# Minibinder mutations against sarcosine oxidase subunit gamma

Target, sarcosine oxidase subunit gamma from Hyphomicrobiales: MLDVSSKWRPEPDWALARLSGPGIAICLVTGLTQRLVSGDVDRFLARYDLGRDVGALGLALGERYAVRVARDRLLVVGISPAELADGWHDEGWAVTTVSAALRVVEARGEGIRDLLARGTALDPDNPGPCAAMSFAGMMATIYRHAEAGTLRIHVDRGLASYLWEWLECQPLLGGIGEPAPR

Starting design, a 74-residue minibinder: SKRKRTKKEKDYLLEQAMFLLRLLVIYDEAVAKKENGEMSDEEYDAEIGYLHYGEEEIKEIRDEYNRLMSQINS

Backbone model:
Amino acid sequence: MLDVSSKWRPEPDWALARLSGPGIAICLVTGLTQRLVSGDVDRFLARYDLGRDVGALGLALGERYAVRVARDRLLVVGISPAELADGWHDEGWAVTTVSAALRVVEARGEGIRDLLARGTALDPDNPGPCAAMSFAGMMATIYRHAEAGTLRIHVDRGLASYLWEWLECQPLLGGIGEPAPR
Amino acid sequence: SKRKRTKKEKDYLLEQAMFLLRLLVIYDEAVAKKENGEMSDEEYDAEIGYLHYGEEEIKEIRDEYNRLMSQINS
């Protein structure tokens, strides 16, 4: 194997990072307020009028929503610390701001079906209630945002460059290269 | 009036703190290795670039971790 440290590029300007190919476009999403909420999450959803949480490949609408990432944990997008303080809430949940700890990638276009087929064994016609799943060999939170043709993928910040490299190597994005790990 | 948190409630807070601590350990170890001469500037830049940490982001993560630990210990 070649020395990958010699090929590692400097930290990118993630706000400008883009990939594109026939029927697909990928960019980073910046500026989202991301909070983990653990505990009585059904009561939390009702308290903050968030409706039904979003599962794997489920459709989230608007700028304020909740995605299920474990039986008792939500990734909540769009509720600020001014409205919902971090820490324990006696109503039954812990809240933690994780905006800096996660990177968000958005993939748009009909090519997302091929992308999902390469990255996960999940059946897109029968996804589960939990959006936390293995994708491209790493744990990710994956759902659709605004429309069926747009995926949002949240990964641990430490895995963002690996995810981006995996995307760059996909044939539909012009990659010739190496298959993702399984 | 202040109520004592149950073990389950503290466990929720701790789980979230450990999510953040994992990232802090990676960063702090790289900084220590560079300061100790165990890692070259090029190796350090590759390590931090791979992790995509900025100083501002690490401060936000550390402040949140410390806030959670303060609540767990209160």
């Amino acid at each position: 194997m070649l020395d990958v440290s010699s090929k590692w590029r400097p930290e990118p300007d993630w706000a400008l990072a883009r990939l594109s190919g026939p029927g697909i476009a990928i960019c980073l999403v910046t500026g989202l307020t991301q909070r983990l909420v653990s505990g009585d999450v059904d009561r939390f959803l009702a308290r903050y009028d968030l409706g039904r949480d979003v599962g794997a490949l489920g459709l989230a609408l608007g700028e304020r929503y909740a995605v299920r990432v474990a039986r008792d944990r939500l990734l909540v997008v769009g509720i600020s610390p001014a409205e919902l303080a971090d820490g324990w809430h006696d109503e039954g949940w812990a809240v933690t701001t994780v905006s800096a700890a996660l990177r968000v990638v958005e993939a748009r276009g009909e090519g997302i079906r091929d992308l999902l087929a390469r990255g996960t064994a999940l059946d897109p016609d029968n996804p589960g209630p939990c959006a936390a799943m293995s994708f491209a060999g790493m744990m990710a939170t994956i759902y659709r945002h605004a429309e069926a043709g747009t995926l949002r993928i949240h990964v641990d910040r430490g895995l963002a460059s690996y995810l981006w490299e995996w995307l760059e190597c996909q044939p539909l994005l012009g990659g010739i290269g190496e298959p993702a790990p399984r | 009036s202040k109520r004592k948190r149950t073990k389950k409630e503290k466990d929720y807070l701790l789980e979230q703190a450990m999510f953040l601590l994992r990232l802090l350990v990676i960063y702090d170890e790289a900084v220590a290795k560079k300061e100790n001469g165990e890692m070259s500037d090029e190796e350090y830049d590759a390590e931090i670039g791979y992790l995509h940490y900025g100083e501002e982001e690490i401060k936000e993560i550390r402040d949140e971790y410390n806030r959670l630990m303060s609540q767990i210990n209160s």

The binder's first helix lies against target strand residues Leu36, Ser38, Ala94 and Thr96 and the loops carrying Asp72 and Trp88. Its second helix and the following loop reach target Trp8, Arg157 and Gly158, while its third helix passes target Ala100, Ala101 and Asp86. All structures and binding effects described here are computed, not measured. Each design is made from, and compared with, the working design, meaning the best one so far. Mutated residues always belong to the binder.

## Tyrosine in place of Gln16

This first-helix mutation is predicted to be very harmful. Gln16 rests against target Leu36 and Thr96 and hydrogen-bonds to Ser38 and Thr96, whereas the tyrosine design cannot be placed reliably. The ring is probably too large for a site that suits a slim amide.

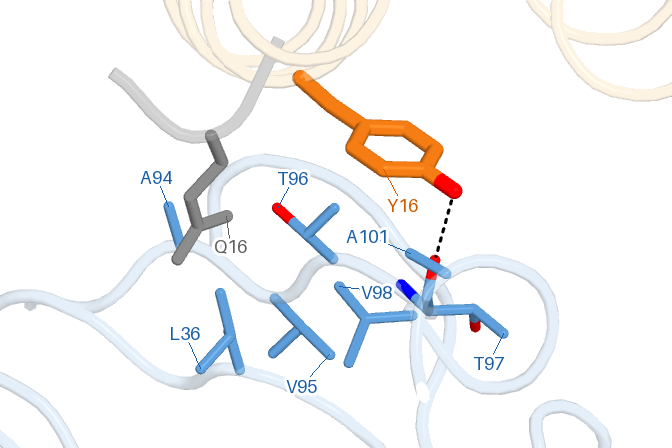
Tyrosine (orange) in place of Gln16 (gray), with target residues including Leu36, Ala94 and Thr96 in blue. In every panel, a dashed line is a polar contact in that particular model; the text follows the consensus of the predictions, so the two can differ.

## Arginine in place of Tyr12

Predicted affinity falls with arginine here. Tyr12, on the first helix, touches target Ser38, Gly39, Asp72 and Trp88 and hydrogen-bonds to Asp72. Arginine forms a salt bridge with that aspartate but loses the tryptophan, suggesting that a charge pair does not make up for aromatic packing.

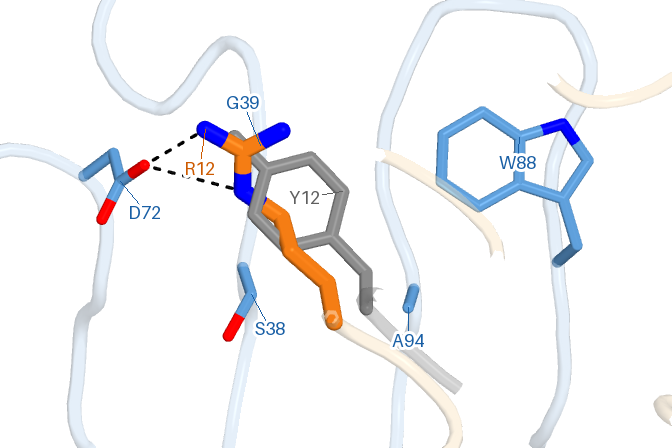
Arginine in place of Tyr12, with target Ser38, Gly39, Asp72 and Trp88.

## Glutamate in place of Leu51

Glutamate at this second-helix position is predicted to be harmful. Leu51 lies against target Gly158, and the mutant's binding geometry is uncertain. Glycine leaves its backbone open to close packing, which plausibly suits a nonpolar partner better than a carboxylate that needs water.

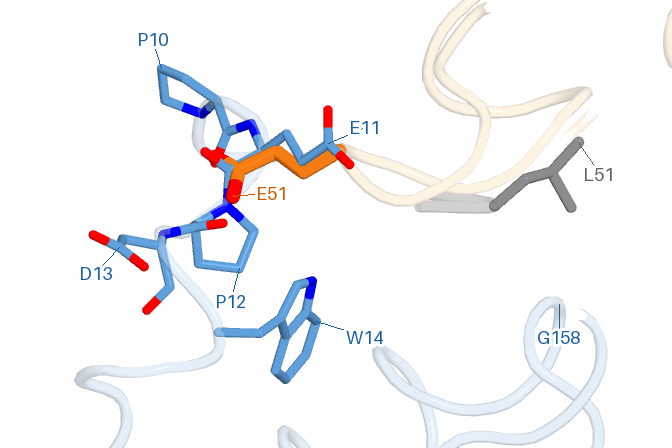
Glutamate in place of Leu51, overlaid on the working design's pose, near target Glu11, Trp14 and Gly158.

## Valine in place of Leu13

With valine, predicted affinity falls. Leu13 reaches from the first helix to target Gly87 and Ala94, but the mutant gives no dependable complex to compare. Valine is shorter and less favorable in helices, and either property could be responsible.

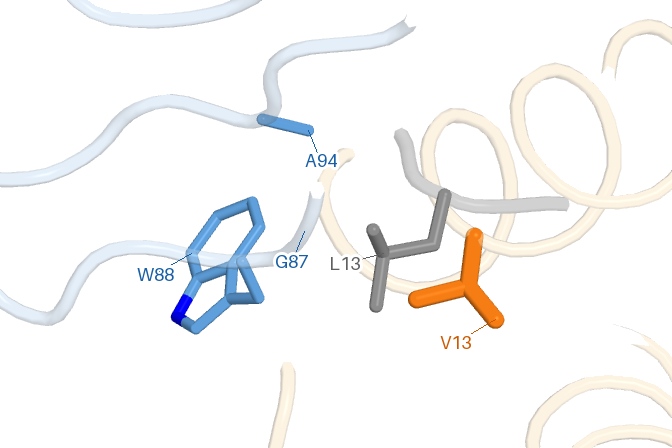
Valine in place of Leu13, with target Gly87, Trp88 and Ala94.

## Aspartate in place of Tyr53

This mutation is predicted to be harmful. Tyr53, in the loop after the second helix, leans on target Arg157. Aspartate could in principle pair with that arginine, yet no trustworthy arrangement emerges. The ring's broad surface may matter more here than an opposite charge.

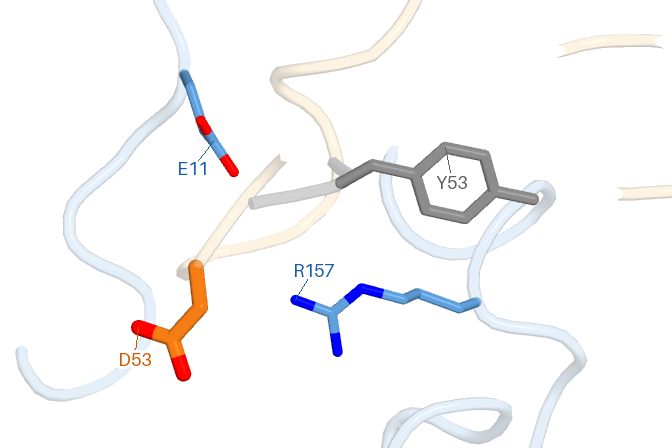
Aspartate in place of Tyr53, overlaid on the working design's pose, with target Glu11 and Arg157.

## Phenylalanine in place of Glu57

Predicted affinity falls sharply with phenylalanine. Glu57, on the third helix, touches target Ala100 and forms a salt bridge with Arg157. The mutant's position on the target is unresolved, but trading that charge pair for a bulky, neutral ring is a likely cause.

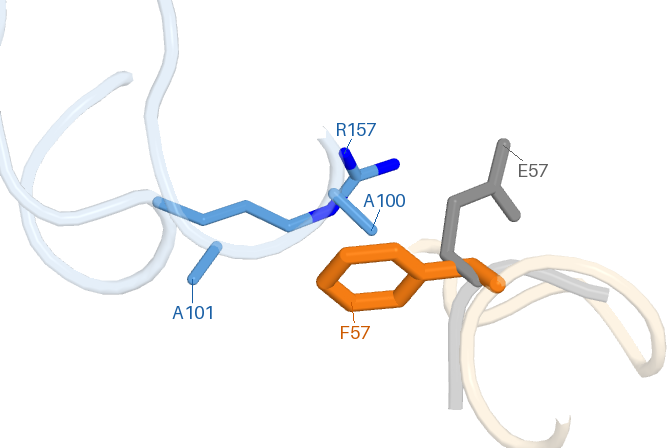
Phenylalanine in place of Glu57, overlaid on the working design's pose, with target Ala100, Ala101 and Arg157.

## Tyrosine in place of Glu47

This second-helix mutation is predicted to be very helpful, and the result becomes the working design. Glu47 has no consistent partner, while tyrosine packs against target Trp8. Elsewhere, binder Tyr50 gains packing and a hydrogen bond with target Glu165, and binder Gln16 bonds to the backbone of target Ala94. The benefit may come from the aromatic contact, from better seating of the helix, or from both.

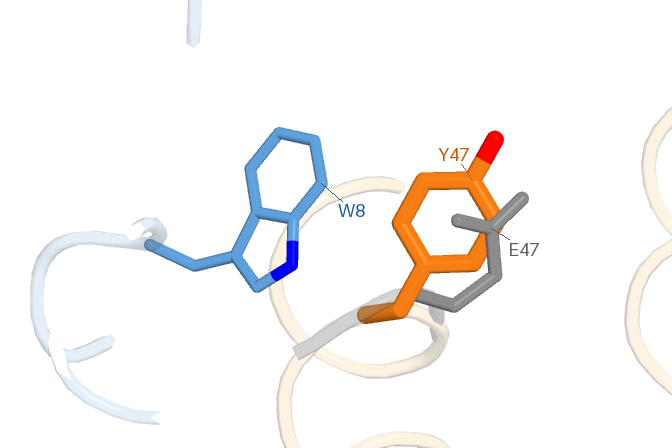
Tyrosine in place of Glu47, with target Trp8.

## Aspartate in place of Glu15, phenylalanine in place of Glu43, lysine in place of Arg67

Together these mutations leave predicted affinity about level, and they are not kept. Asp15 only grazes target Arg73, with which the longer Glu15 forms a salt bridge, but it also avoids the like charge of target Asp72. Position 43 touches target Val4 and position 67 brushes target Asp86, both before and after. Binder Tyr47 loses target Trp8, while binder Gln16 shifts toward target Ser38. Gains and losses may cancel.

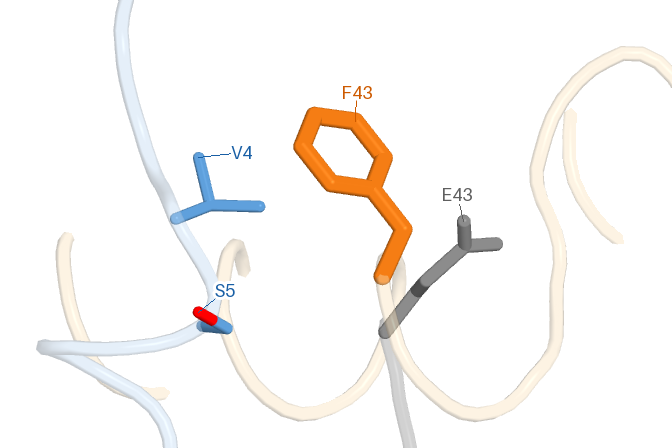
Phenylalanine in place of Glu43, with target Val4 and Ser5.

## Tyrosine in place of Gly49

Tyrosine here is predicted to be harmless but no improvement, so the working design stands. Gly49, on the second helix, scarcely reaches target Glu11. The ring covers target Glu11, Pro12 and Trp14 and adds a hydrogen bond to the Pro12 backbone, although binder Tyr47 loses target Trp8 and binder Gln16 loses its bond to target Ala94. Added contact does not necessarily improve a design.

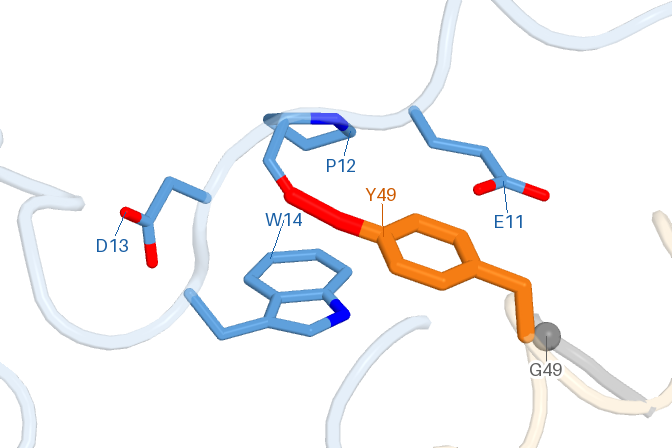
Tyrosine in place of Gly49, with target Glu11, Pro12, Asp13 and Trp14.

## Leucine in place of Arg5

Predicted affinity rises with leucine, which is carried forward. Both side chains reach from the binder's opening loop to target Trp88, but leucine may cover the indole more favorably because it brings no charge. Binder Glu9 gains a hydrogen bond to the same tryptophan, and binder Gln16 switches its backbone partner from target Ala94 to Ser38. Binder Tyr47 leaves target Trp8, so that contact alone may not explain the tyrosine's earlier benefit.

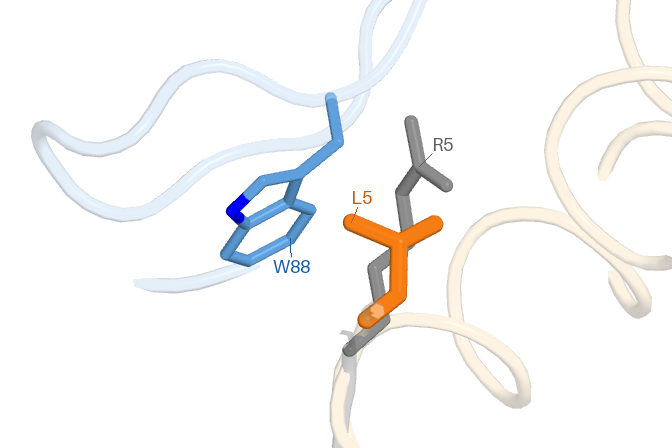
Leucine in place of Arg5, with target Trp88.

## Lysine in place of Glu15, tyrosine in place of Leu20, aspartate in place of Glu60

This combination is predicted to be very harmful. In the working design, Glu15 pairs with target Arg73, Leu20 skims target Thr96 to Val98 and Ala101, and Glu60 touches target Ala100. The mutant has no reliable bound structure. Lysine could repel the arginine, tyrosine could crowd the interface and aspartate could fall short, but their effects cannot be separated.

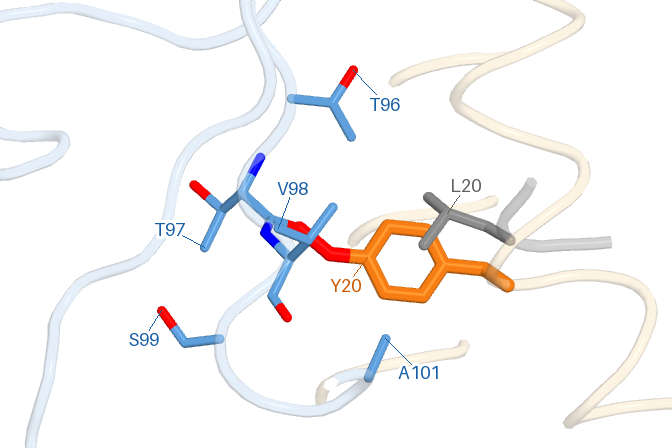
Tyrosine in place of Leu20, with target Thr96, Thr97, Val98 and Ala101.

## Tyrosine in place of Leu5, phenylalanine in place of Leu23, isoleucine in place of Leu51

Predicted affinity falls when these are combined. The positions keep their respective target partners, Trp88, Ala101 and Gly158, and Phe23 also reaches target Asp156. However, binder Leu13 loses target Gly87, and binder Glu64 loses its packing and hydrogen bond with target Thr97. The new shapes may disturb the wider fit, though no single mutation can be blamed.

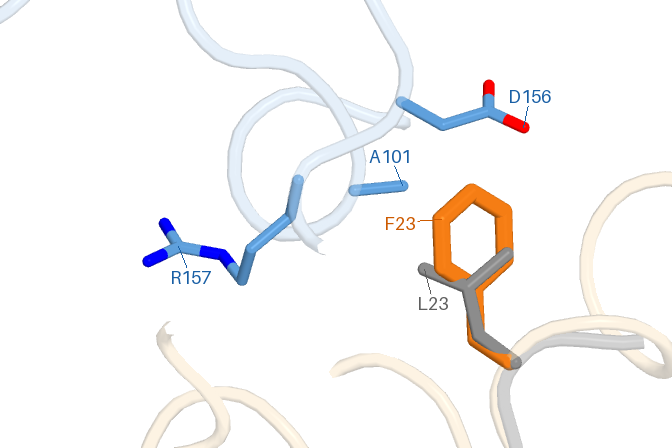
Phenylalanine in place of Leu23, with target Ala101, Asp156 and Arg157.

## Tryptophan in place of Leu20

Tryptophan at this first-helix position brings a large fall in predicted affinity. Leu20 makes only glancing contact with target Thr96, Thr97, Val98 and Ala101, and the mutant cannot be positioned with confidence. Light contact need not mean spare room: a large ring probably does not fit, consistent with the earlier design containing Tyr20.

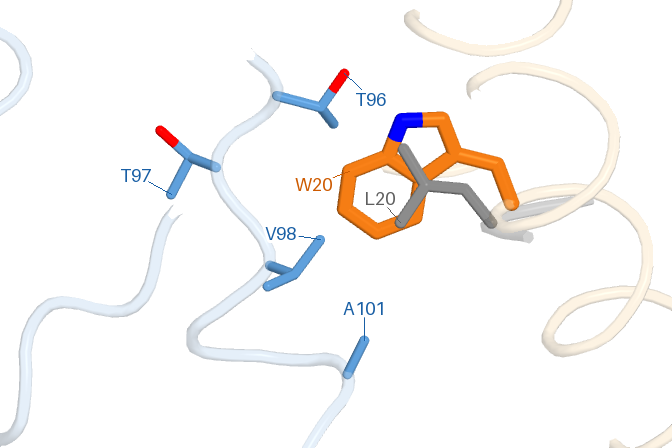
Tryptophan in place of Leu20, with target Thr96, Thr97, Val98 and Ala101.

## Glutamate in place of Tyr12

This mutation is predicted to be very harmful. Glutamate still touches target Trp88, but it gives up Ser38 and Gly39 and replaces the hydrogen bond to Asp72 with a nearby like charge. Repulsion added to lost packing would explain why the penalty is larger than with arginine.

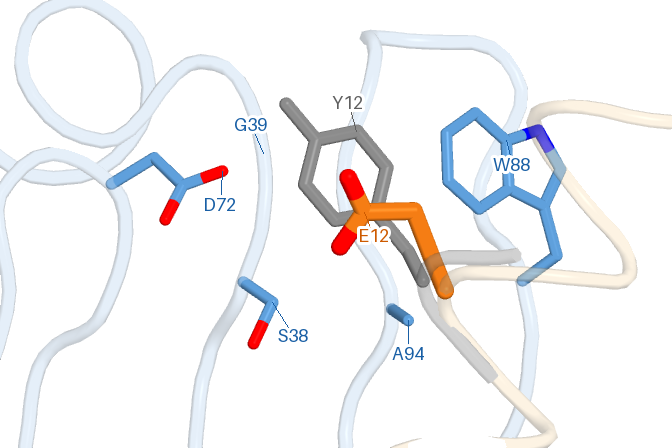
Glutamate in place of Tyr12, with target Ser38, Gly39, Asp72 and Trp88.

## Isoleucine in place of Gln16

With isoleucine, predicted affinity falls steeply. It retains packing against target Leu36 and Thr96 and adds Arg73, but cannot make glutamine's hydrogen bonds to Ser38 and Thr96. Binder Leu13 also loses target Gly87 and Trp88. Taken with the tyrosine result, this suggests that the site needs both the shape and the polarity of the amide.

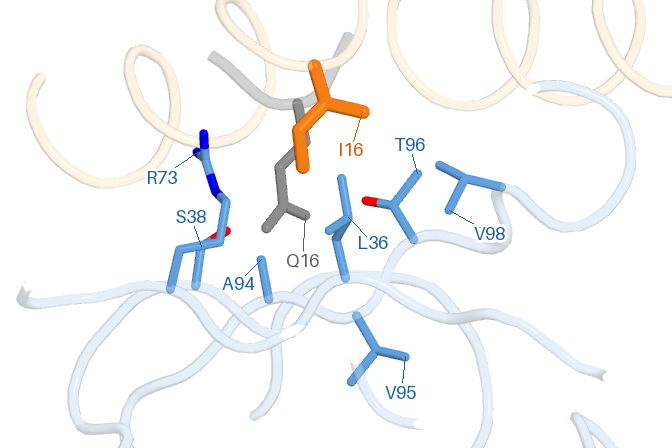
Isoleucine in place of Gln16, with target Leu36, Ser38, Arg73 and Thr96.

## Aspartate in place of Tyr12, tyrosine in place of Phe19, asparagine in place of Glu64

As a group, these are predicted to be very harmful. No convincing complex forms, leaving only the old contacts as a guide. Aspartate removes the Tyr12 ring and could repel target Asp72. Tyrosine adds a hydroxyl where Phe19 meets nonpolar target Leu36, Val98 and Leu102. Asparagine removes a like charge beside target Asp86 but may miss Glu64's bond to the target Thr97 backbone. Earlier results make position 12 a suspect without clearing the others.

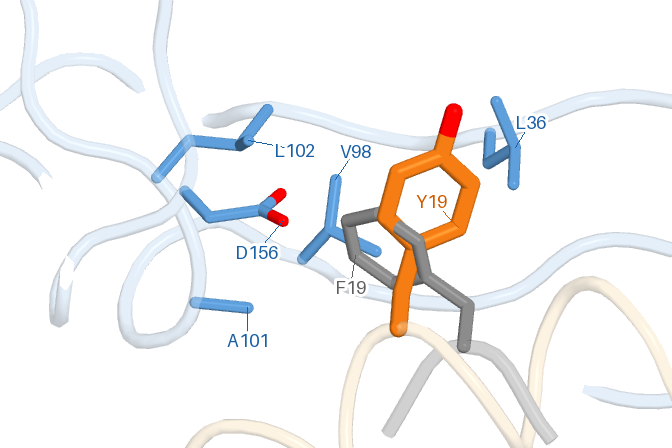
Tyrosine in place of Phe19, with target Leu36, Val98 and Leu102.

## Methionine in place of Leu13, isoleucine in place of Leu23, glycine in place of His52

This combination is predicted to be helpful, and all three mutations enter the working design. Met13 keeps target Gly87, Trp88 and Ala94, and Ile23 keeps target Ala101. Gly52 preserves a backbone hydrogen bond to target Arg157 but sheds histidine's packing and its bonds to target Trp14, Arg103 and Ser161. Meanwhile binder Gln16, Tyr47 and Tyr53 gain contact with target Ser38, Trp8 and Gly158, respectively. Glycine may let the loop settle, or flexible methionine may fit better, but the credit belongs to the set.

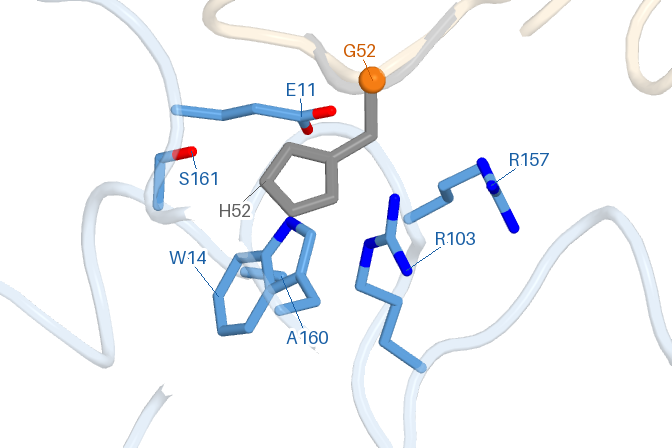
Glycine in place of His52, with target Trp14, Arg103, Arg157 and Ser161.

## Phenylalanine in place of Leu68

Predicted affinity falls with this third-helix mutation, so leucine stays. Leu68 touches target Thr96, and the ring extends that contact to Gly87 and Val95. Yet binder Glu9 loses its hydrogen bond to target Trp88, and binder Glu64 its packing against target Thr97. The extra bulk may displace more useful interactions.

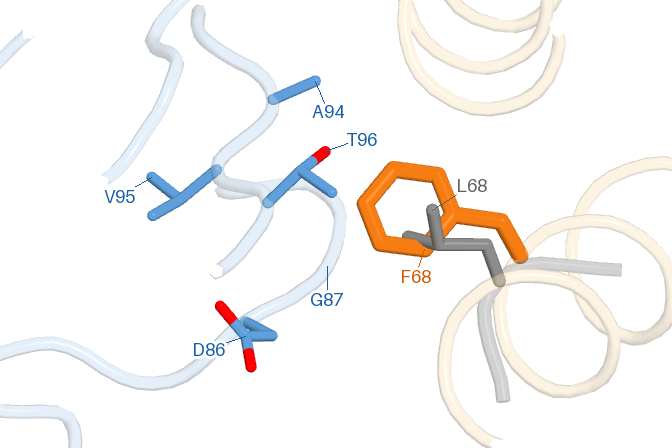
Phenylalanine in place of Leu68, with target Gly87, Val95 and Thr96.

## The final design and what the target favors

The best design overall carries leucine in place of Arg5, methionine in place of Leu13, isoleucine in place of Leu23, tyrosine in place of Glu47 and glycine in place of His52. It is predicted to bind far better than the starting design.

Final sequence: SKRKLTKKEKDYMLEQAMFLLRILVIYDEAVAKKENGEMSDEEYDAYIGYLGYGEEEIKEIRDEYNRLMSQINS

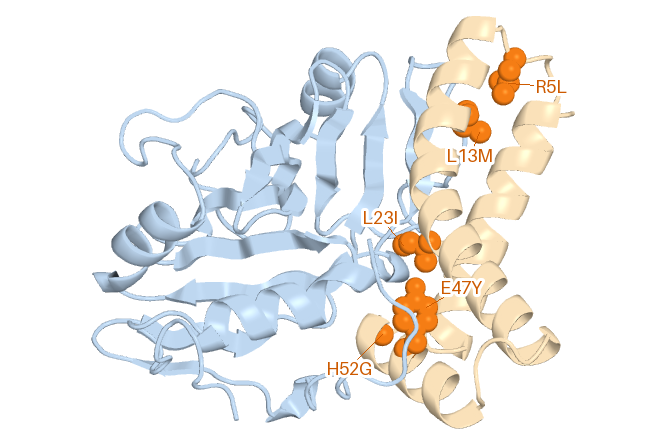
The final complex, with the target pale blue, the binder pale orange and side chains that differ from the start as orange spheres.

On the binder's first helix, the predictions favor glutamine at 16 to hydrogen-bond with target Ser38 and Thr96, and tyrosine at 12 to span target Asp72 and Trp88. Nonpolar binder residues flank them: Leu5 and Met13 on target Trp88, Phe19 on target Leu36, Val98 and Leu102, and a modestly sized Leu20. Further along, they favor tyrosine at 47 near target Trp8, leucine at 51 on target Gly158, and tyrosine at 53 with glutamate at 57 around target Arg157.

The predictions argue against large rings at binder positions 16, 20, 57 and 68, acidic side chains at 12, 51 and 53, and a nonpolar replacement for Gln16. Extra contact is not expected to help when it costs the hydrogen bonds and packing already in place.